Designing a minibinder against a putative Flavobacteriaceae glycosyltransferase

Target sequence: MTKKVSIIVPCYNQAHYLKDALRSVLCQTFTNWECIIVNDGSPDNTKTIASQWCAKDDRFVYLEKQNGGLSSARNAGIQIAKGEFILPLDADDLIHQEYLEKLVPVLNQNKKLAIVSCYSNFL

Starting binder, 75 residues: QPLPHLHHFLYRKFKYFEKYRKFLEEKAKEFAKELEEGEEPEEIEENEDGDKIYYKTFEDEDGNEFEFAIIQPPQ

Structure prediction before any mutation:
């Protein structure tokens, strides 16, 4: 199974927000993604919430590591990412449901591009 | 309404990604500010949906080139 986008969700002690972030990923109109939830050794119920999402949809992947900071958690997710493109998404943030549908073709059609973004007031 | 700013960043996966991530984000934000101030981008394309795609190339101190795009859907 070849994935186009790896969405990396590093999480520490933010279980309360995690559900909304993961729902915004699930609702993407573009579907060829994996979502790697990296639990940076959270003391809250992050593991339980992440496990529920992985059971619901096999595009969610759970990775747990010893606490080392969100940058180390992001790196851990990137190391196992299978996607051609990377979308870092903080556990307390959201993405618009059309984000990937609009931006993936831009990167896919121009191999020289390193990065693409869009204006937030449109979305 | 808040002032326009960039909505997340989608990256091509490449060797040494984390080394360049912050540089790429800072240059993309700089590019967006230039566009808001009325500077012309290096290239403009329009896709089939009417989105405008603005391009700019930046170099790091070692001469490595990075191309950025900002997409603006039709209003």
């Amino acid at each position: 199974m070849t994935k186009k986008v790896s969405i990396i969700v590093p999480c520490y002690n933010q279980a309360h927000y995690l559900k909304d972030a993961l729902r915004s990923v699930l609702c993407q109109t573009f579907t060829n993604w994996e979502c790697i939830i990296v639990n940076d050794g959270s003391p809250d119920n992050t593991k339980t919430i992440a496990s529920q999402w992985c059971a619901k949809d096999d595009r969610f992947v759970y990775l747990e590591k010893q606490n080392g900071g969100l940058s180390s958690a992001r790196n851990a997710g990137i190391q196992i990412a299978k996607g051609e493109f990377i979308l870092p998404l903080d556990a307390d943030d959201l993405i618009h449901q059309e984000y990937l549908e609009k931006l993936v073709p831009v990167l896919n059609q121009n191999k020289k591009l390193a990065i693409v973004s869009c204006y937030s007031n449109f979305l | 309404q808040p002032l326009p700013h960039l909505h997340h960043f989608l990256y091509r996966k490449f060797k040494y990604f984390e080394k360049y991530r912050k540089f790429l984000e800072e240059k993309a934000k700089e590019f967006a500010k230039e566009l808001e101030e009325g500077e012309e981008p290096e290239e403009i394309e329009e896709n089939e949906d009417g989105d405008k795609i603005y391009y700019k190339t930046f170099e790091d101190e070692d001469g490595n080139e990075f191309e950025f795009a900002i997409i603006q859907p039709p209003q």

The target is a putative glycosyltransferase, possibly just one domain of it. The site centres on its strands at F85–P88 and I115–S117, the helix running from Y99 to L107, and the neighbouring loops. The starting binder lays strand 1 and the loop before it across this surface, pairs strand 4 with target A114–S117, and rests helix 1 near target I78. All structures and outcomes here are computed, not measured: a model builds each interface, and its effect on binding is predicted from that model.

Each round is compared with the working design, the best one so far.

1. What does R12L/E67D, in binder strands 1 and 4, do to the starting design? Result: the pair is predicted to impair binding and is dropped. Binder R12 forms a salt bridge with target E84 and hydrogen bonds to the backbone of target L107, N110, K111 and L113. Leucine can make none of these, though it touches target F85 and keeps the backbone bond to A114. The shorter aspartate at binder position 67 stays against target L113 but loses K112. Either substitution, or both, could be responsible.

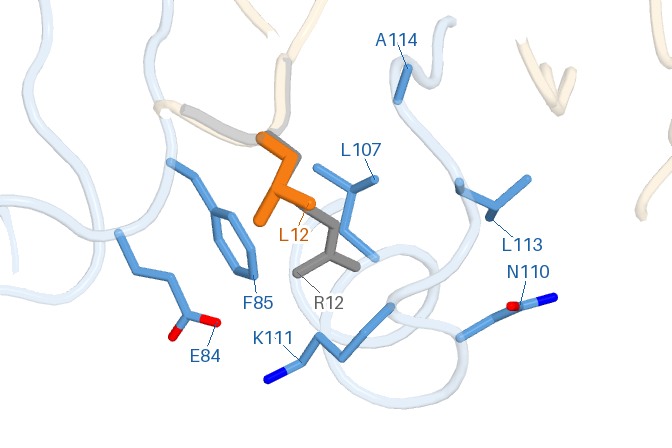
R12L beside target E84, F85 and L107, with the old side chain in gray, the new one in orange and target residues in blue. Only one of the repeated predictions is pictured each time, with dashes for its possible hydrogen bonds; the text counts only contacts that most of the models share.

2. How does Y11F, in binder strand 1, fare? Result: predicted affinity is about the same, and Y11 stays. Both rings lie against target P88 and I115, and both residues pair with the backbone of target I86. The tyrosine hydroxyl has no evident partner on the target, which may be why removing it matters little.

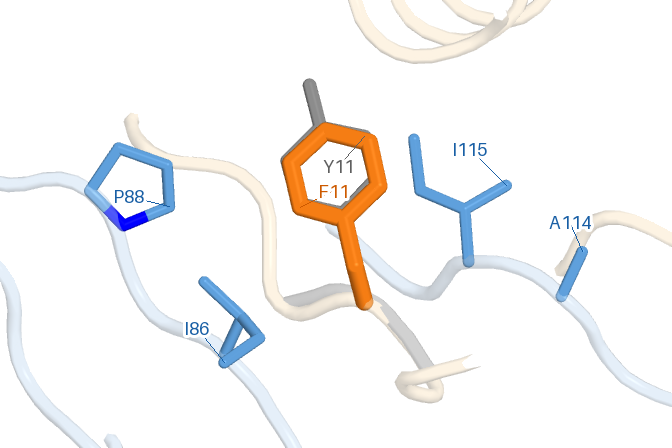
Y11F with target I86, P88 and I115.

3. What follows from K13I, in the loop after binder strand 1? Result: predicted affinity is lower, so K13 is retained. The lysine hydrogen-bonds to the backbone of target A81. Isoleucine gives that up, while keeping the backbone bond to target E84 and lying against E84 and I86. Elsewhere, binder H7 loses side-chain contact with target Y99 and C118, and binder A32 meets target Y119. A branched side chain may suit this loop poorly, but the contacts do not settle the cause.

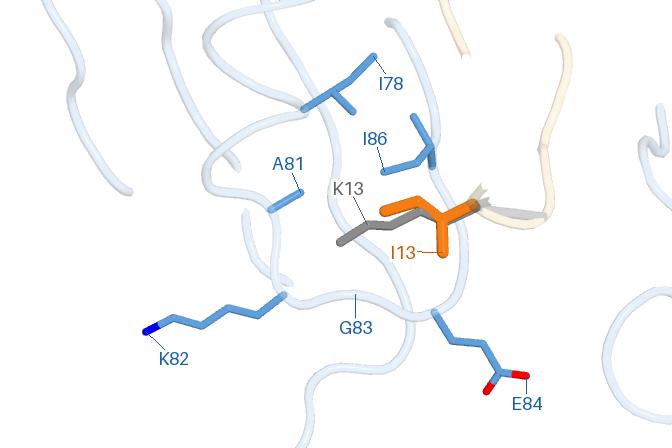
K13I with target A81, E84 and I86.

4. What is the effect of F68V, in binder strand 4? Result: it is predicted to improve binding and enters the working design. Phenylalanine and valine both touch target I115, and no new contact appears, so the contacts do not explain the gain. Valine generally favors strands, and its smaller size may let this one sit more comfortably against the target.

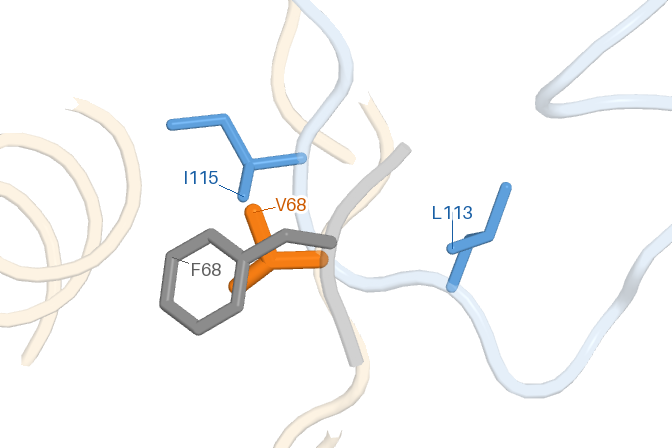
F68V with target L113 and I115.

5. How does P4Y, in the binder's N-terminal loop, compare? Result: predicted binding is essentially unchanged, and the proline remains. In the working design, binder P4 rests against target Y119. The tyrosine only grazes that residue, so its large ring appears to find no useful surface.

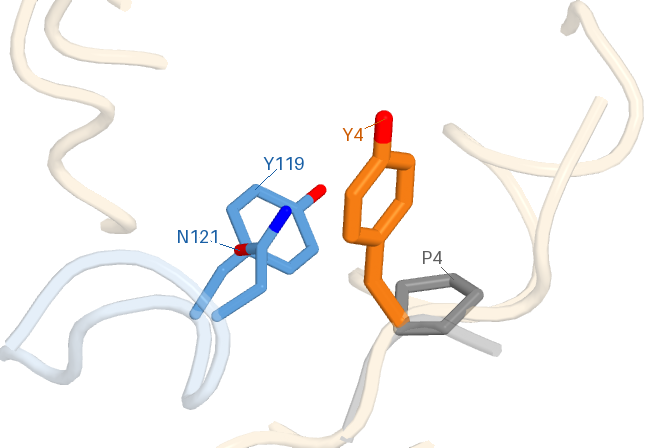
P4Y with target Y119 and N121.

6. What does P4M do at the same position? Result: predicted affinity holds level, and methionine is not adopted. Its flexible side chain keeps the contact that proline has with target Y119. With three quite different residues faring alike, this position seems to contribute little.

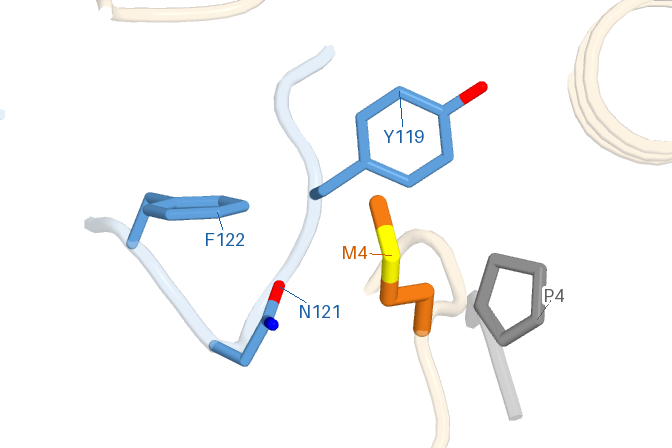
P4M with target Y119, N121 and F122.

7. What happens with Y11T, in binder strand 1? Result: there is no clear change in predicted binding, so Y11 stays. Threonine keeps the backbone bond to target I86 and the contact with I115, but no longer reaches P88. Binder K13 also loses a hydrogen bond to target G83, and binder E18 loses touch with target I78. The backbone pairing at position 11 probably matters more than the ring.

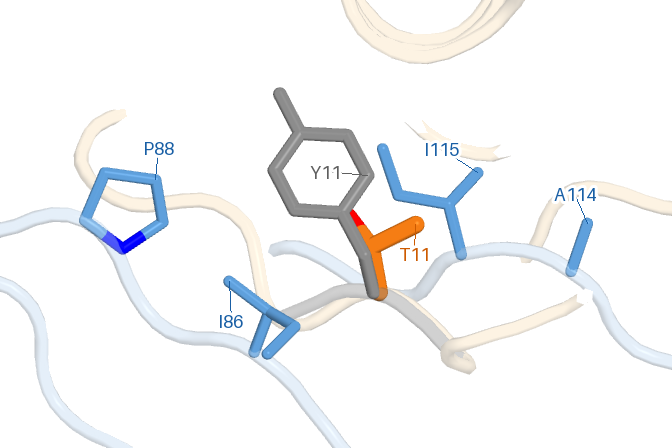
Y11T with target I86, P88 and I115.

8. How does E67L, in binder strand 4, fare? Result: predicted affinity is higher, and L67 joins V68 in the working design. The glutamate here touches target L113, whereas leucine lies against both K112 and L113. The backbone bond to target A114 is preserved. Leucine plausibly suits the nonpolar surface formed by target L113 and the hydrocarbon stem of K112 better than an acid that makes no salt bridge.

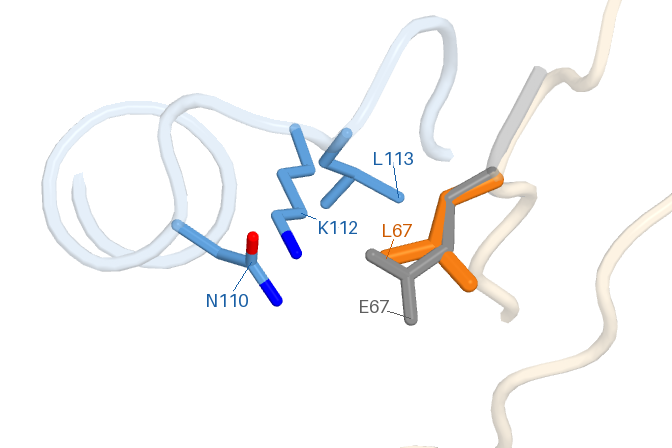
E67L with target N110, K112 and L113.

9. What does Y11F do now that the binder carries L67 and V68? Result: predicted affinity is again about the same, and tyrosine is kept. Phenylalanine reproduces the contacts with target P88 and I115 and the backbone bond to I86. The hydroxyl looks dispensable in this background too.

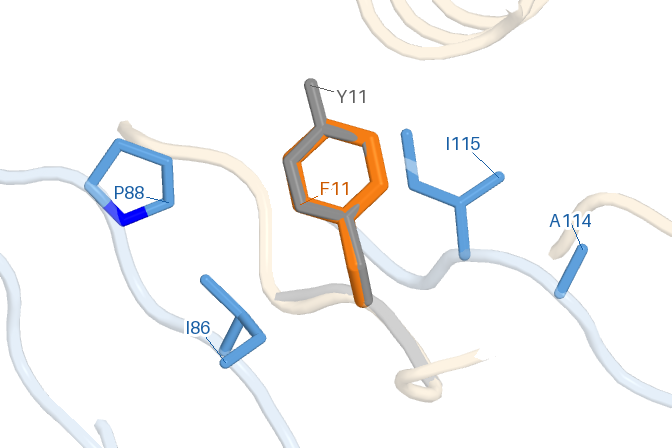
Y11F with target I86, P88 and I115.

10. What comes of Q72G, at the end of binder strand 4? Result: the substitution is predicted to be neutral and is set aside. Glutamine lies against target Y119, while glycine only brushes Y119 and F122. Binder D51 and I71 gain contact with target F122, which may make up for the missing side chain.

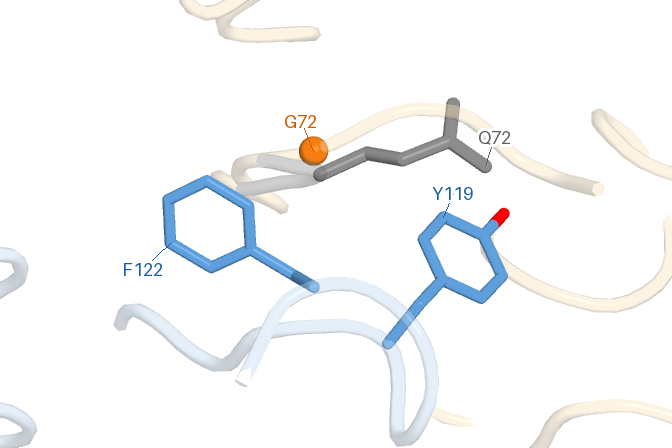
Q72G with target Y119 and F122.

11. How does R21A, in binder helix 1, compare? Result: predicted binding hardly moves, so R21 remains. The arginine sits near target R74, a pairing of like charges, and alanine has no lasting contact with the target. Binder E18 meanwhile shifts from target I78 to N75. Any repulsion may be weak, as it often is between flexible side chains open to water.

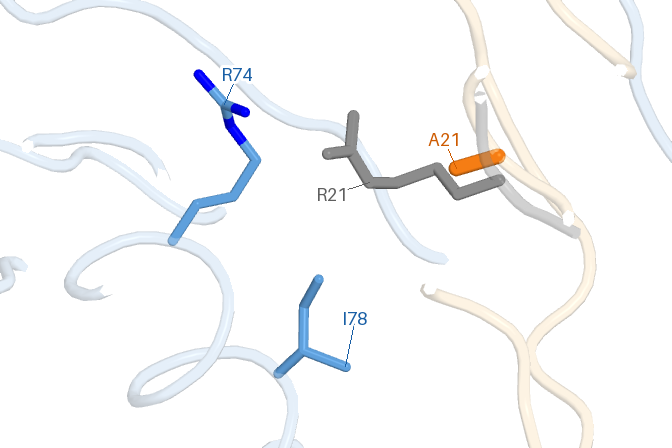
R21A with target R74 and I78.

12. What is the effect of H7R/E18T, in the binder's N-terminal loop and helix 1? Result: together they are predicted to improve binding, and both are carried forward. Binder H7 makes backbone hydrogen bonds with target Y99 and C118. Arginine trades these for a salt bridge with target D93 and stays against S120. Binder T18 touches target I78, as the glutamate does. In addition, binder H8 gains a hydrogen bond to target D93, and binder L10 reaches target L100. The stronger engagement of D93 is a plausible cause, but neither substitution is tested alone.

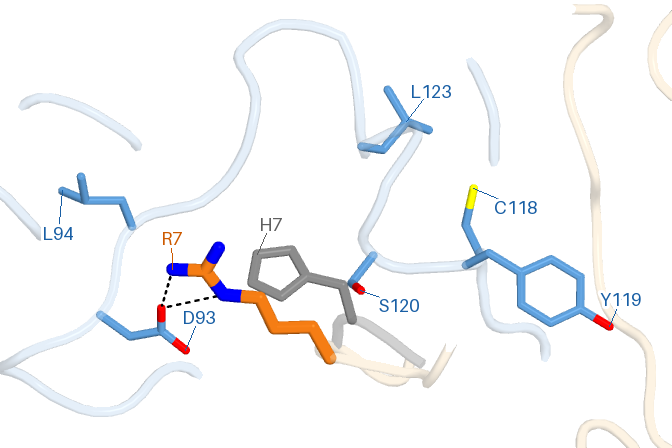
H7R with target D93, C118 and S120.

13. What follows from H8N/Y11L, in the binder's N-terminal loop and strand 1? Result: predicted affinity is similar, and neither is adopted. Asparagine keeps binder H8's hydrogen bonds to target D93, Y99 and S117, but loses the bond to the L94 backbone and the contact with I95. Binder L11 still touches target P88 and I115 and pairs with the I86 backbone. Binder L10 loses target L100, and binder T18 loses target I78. The surviving hydrogen bonds may be enough to hold this segment in place.

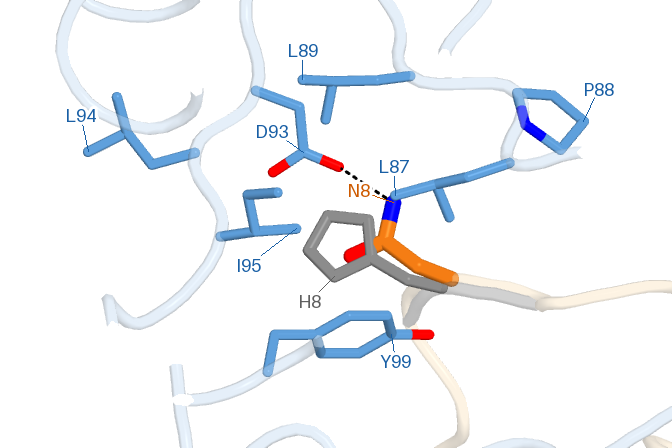
H8N with target D93, L94, I95 and Y99.

14. How does L67Y, in binder strand 4, fare? Result: no real difference in binding is predicted, and leucine stays. Tyrosine covers target K112 and L113 as leucine does and extends to N110, while binder F66 loses contact with target A114. Covering K112 and L113 with an uncharged side chain seems to be what counts, and extra reach adds no evident benefit.

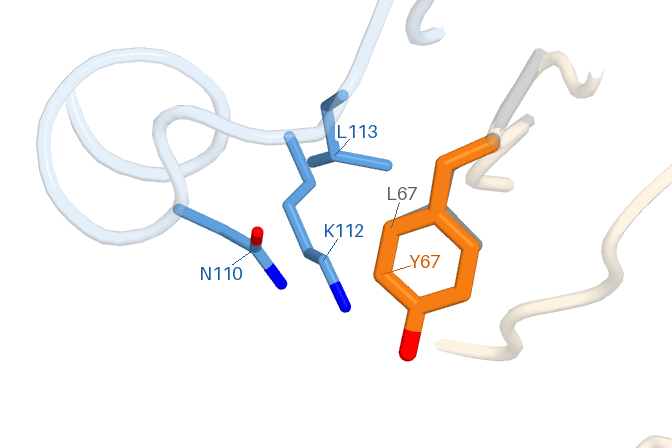
L67Y with target N110, K112 and L113.

15. What does R12V/T18L, in binder strand 1 and helix 1, do? Result: predicted affinity is about level, so the working design keeps R12 and T18. Valine loses the salt bridge with target E84 and the hydrogen bonds to the backbone around K111, but touches F85, L107 and A114. Binder L18 spreads from target I78 to N75 and Q79. These nonpolar contacts may offset the polar losses. The arginine network is therefore not indispensable in the model, and its loss cannot be assumed to explain round 1.

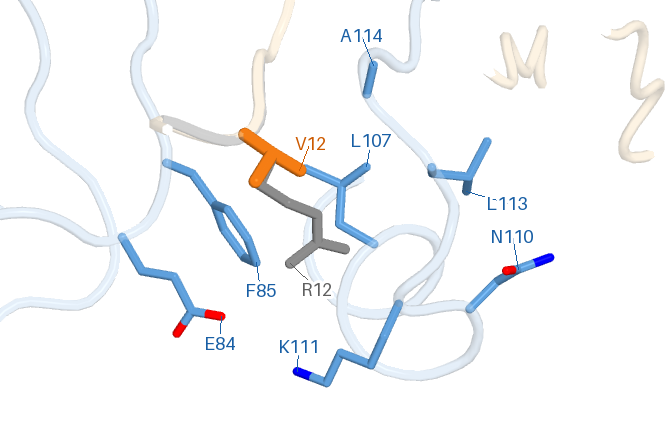
R12V with target E84, F85, L107 and A114.

16. What happens with K13P/Q75N, in the loop after binder strand 1 and at the C-terminus? Result: the pair leaves predicted binding much as it is and is not kept. Proline loses the lysine's hydrogen bonds to the backbone of target A81, G83 and E84, and lies against E84, F85 and I86. Binder N75 gives up the glutamine's contact with target F122. Since these losses are tolerated, the missing bond to A81 is unlikely to explain round 3 alone. Proline may fit the shape of the loop better than isoleucine.

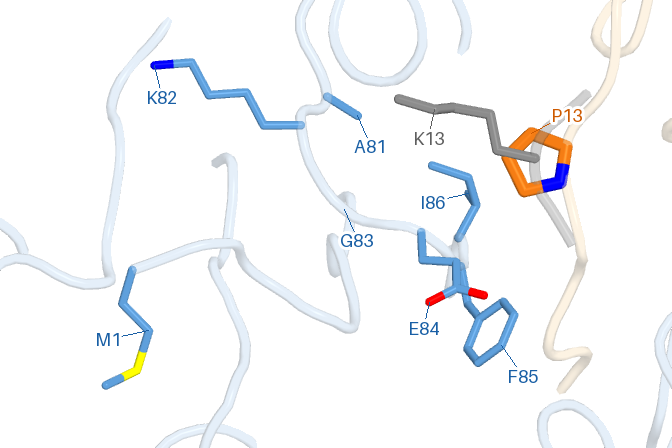
K13P with target A81, G83, E84, F85 and I86.

17. How does A32S, in binder helix 1, compare? Result: predicted affinity is effectively unchanged, and alanine stays. Its methyl group rests on target Y119, which the more polar serine only skims. This contact probably contributes little.

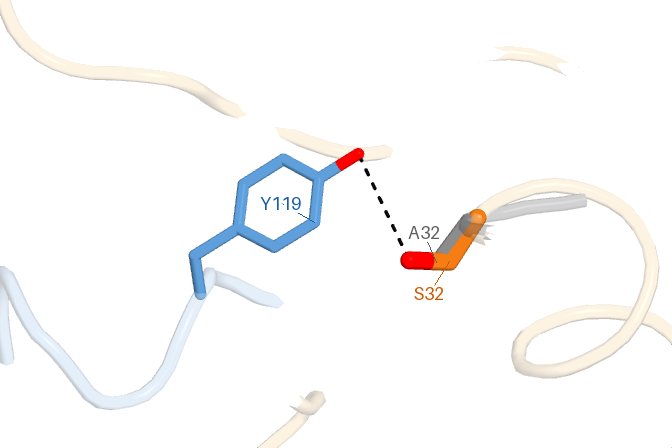
A32S with target Y119.

The best design overall comes from round 12 and carries H7R/E18T/E67L/F68V. Its predicted affinity is far higher than that of the starting binder, and its interface is modelled with confidence.

Final sequence: QPLPHLRHFLYRKFKYFTKYRKFLEEKAKEFAKELEEGEEPEEIEENEDGDKIYYKTFEDEDGNEFLVAIIQPPQ

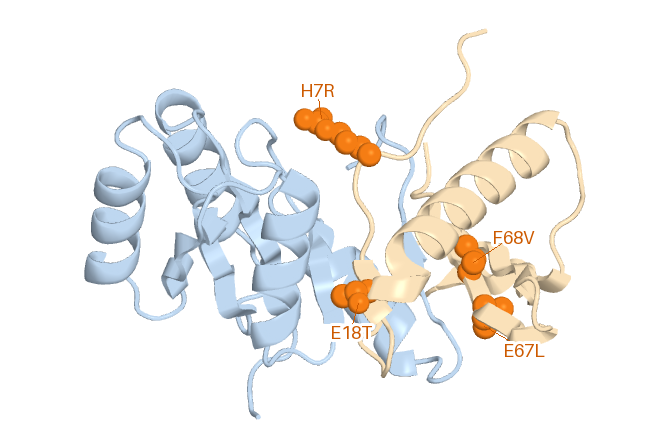
The final complex, with the target in pale blue, the binder in pale orange and the side chains that differ from the start as orange spheres.

What does this target want from a binder? The predictions favor a framework of backbone pairing, with binder residues 10–13 running between target E84–I86 and A114–V116, and binder residues 67–71 following target A114–S117. Within it, binder L10 sits among the nonpolar target residues F85, L87, L100, L103, V104, L107 and V116, and binder A69 and I71 add further nonpolar contact. These three positions are never varied, so their importance is inferred from the structures alone.

Among the tested positions, the predictions favor valine over phenylalanine at binder 68, beside target I115, and a sizeable uncharged residue such as leucine or tyrosine at binder 67, over target K112 and L113. They also favor arginine at binder 7, facing target D93, in combination with threonine at binder 18. Histidine or asparagine at binder 8 can supply a hydrogen bond to the same aspartate. Binder R12 and K13 are reasonable defaults, although valine and proline, respectively, are tolerated in paired substitutions. Binder positions 4, 11, 21, 32 and 72 accept the alternatives tried without predicted gain. The predictions argue against an acid at binder 67, a bulky ring at 68, isoleucine at 13, and the R12L/E67D combination.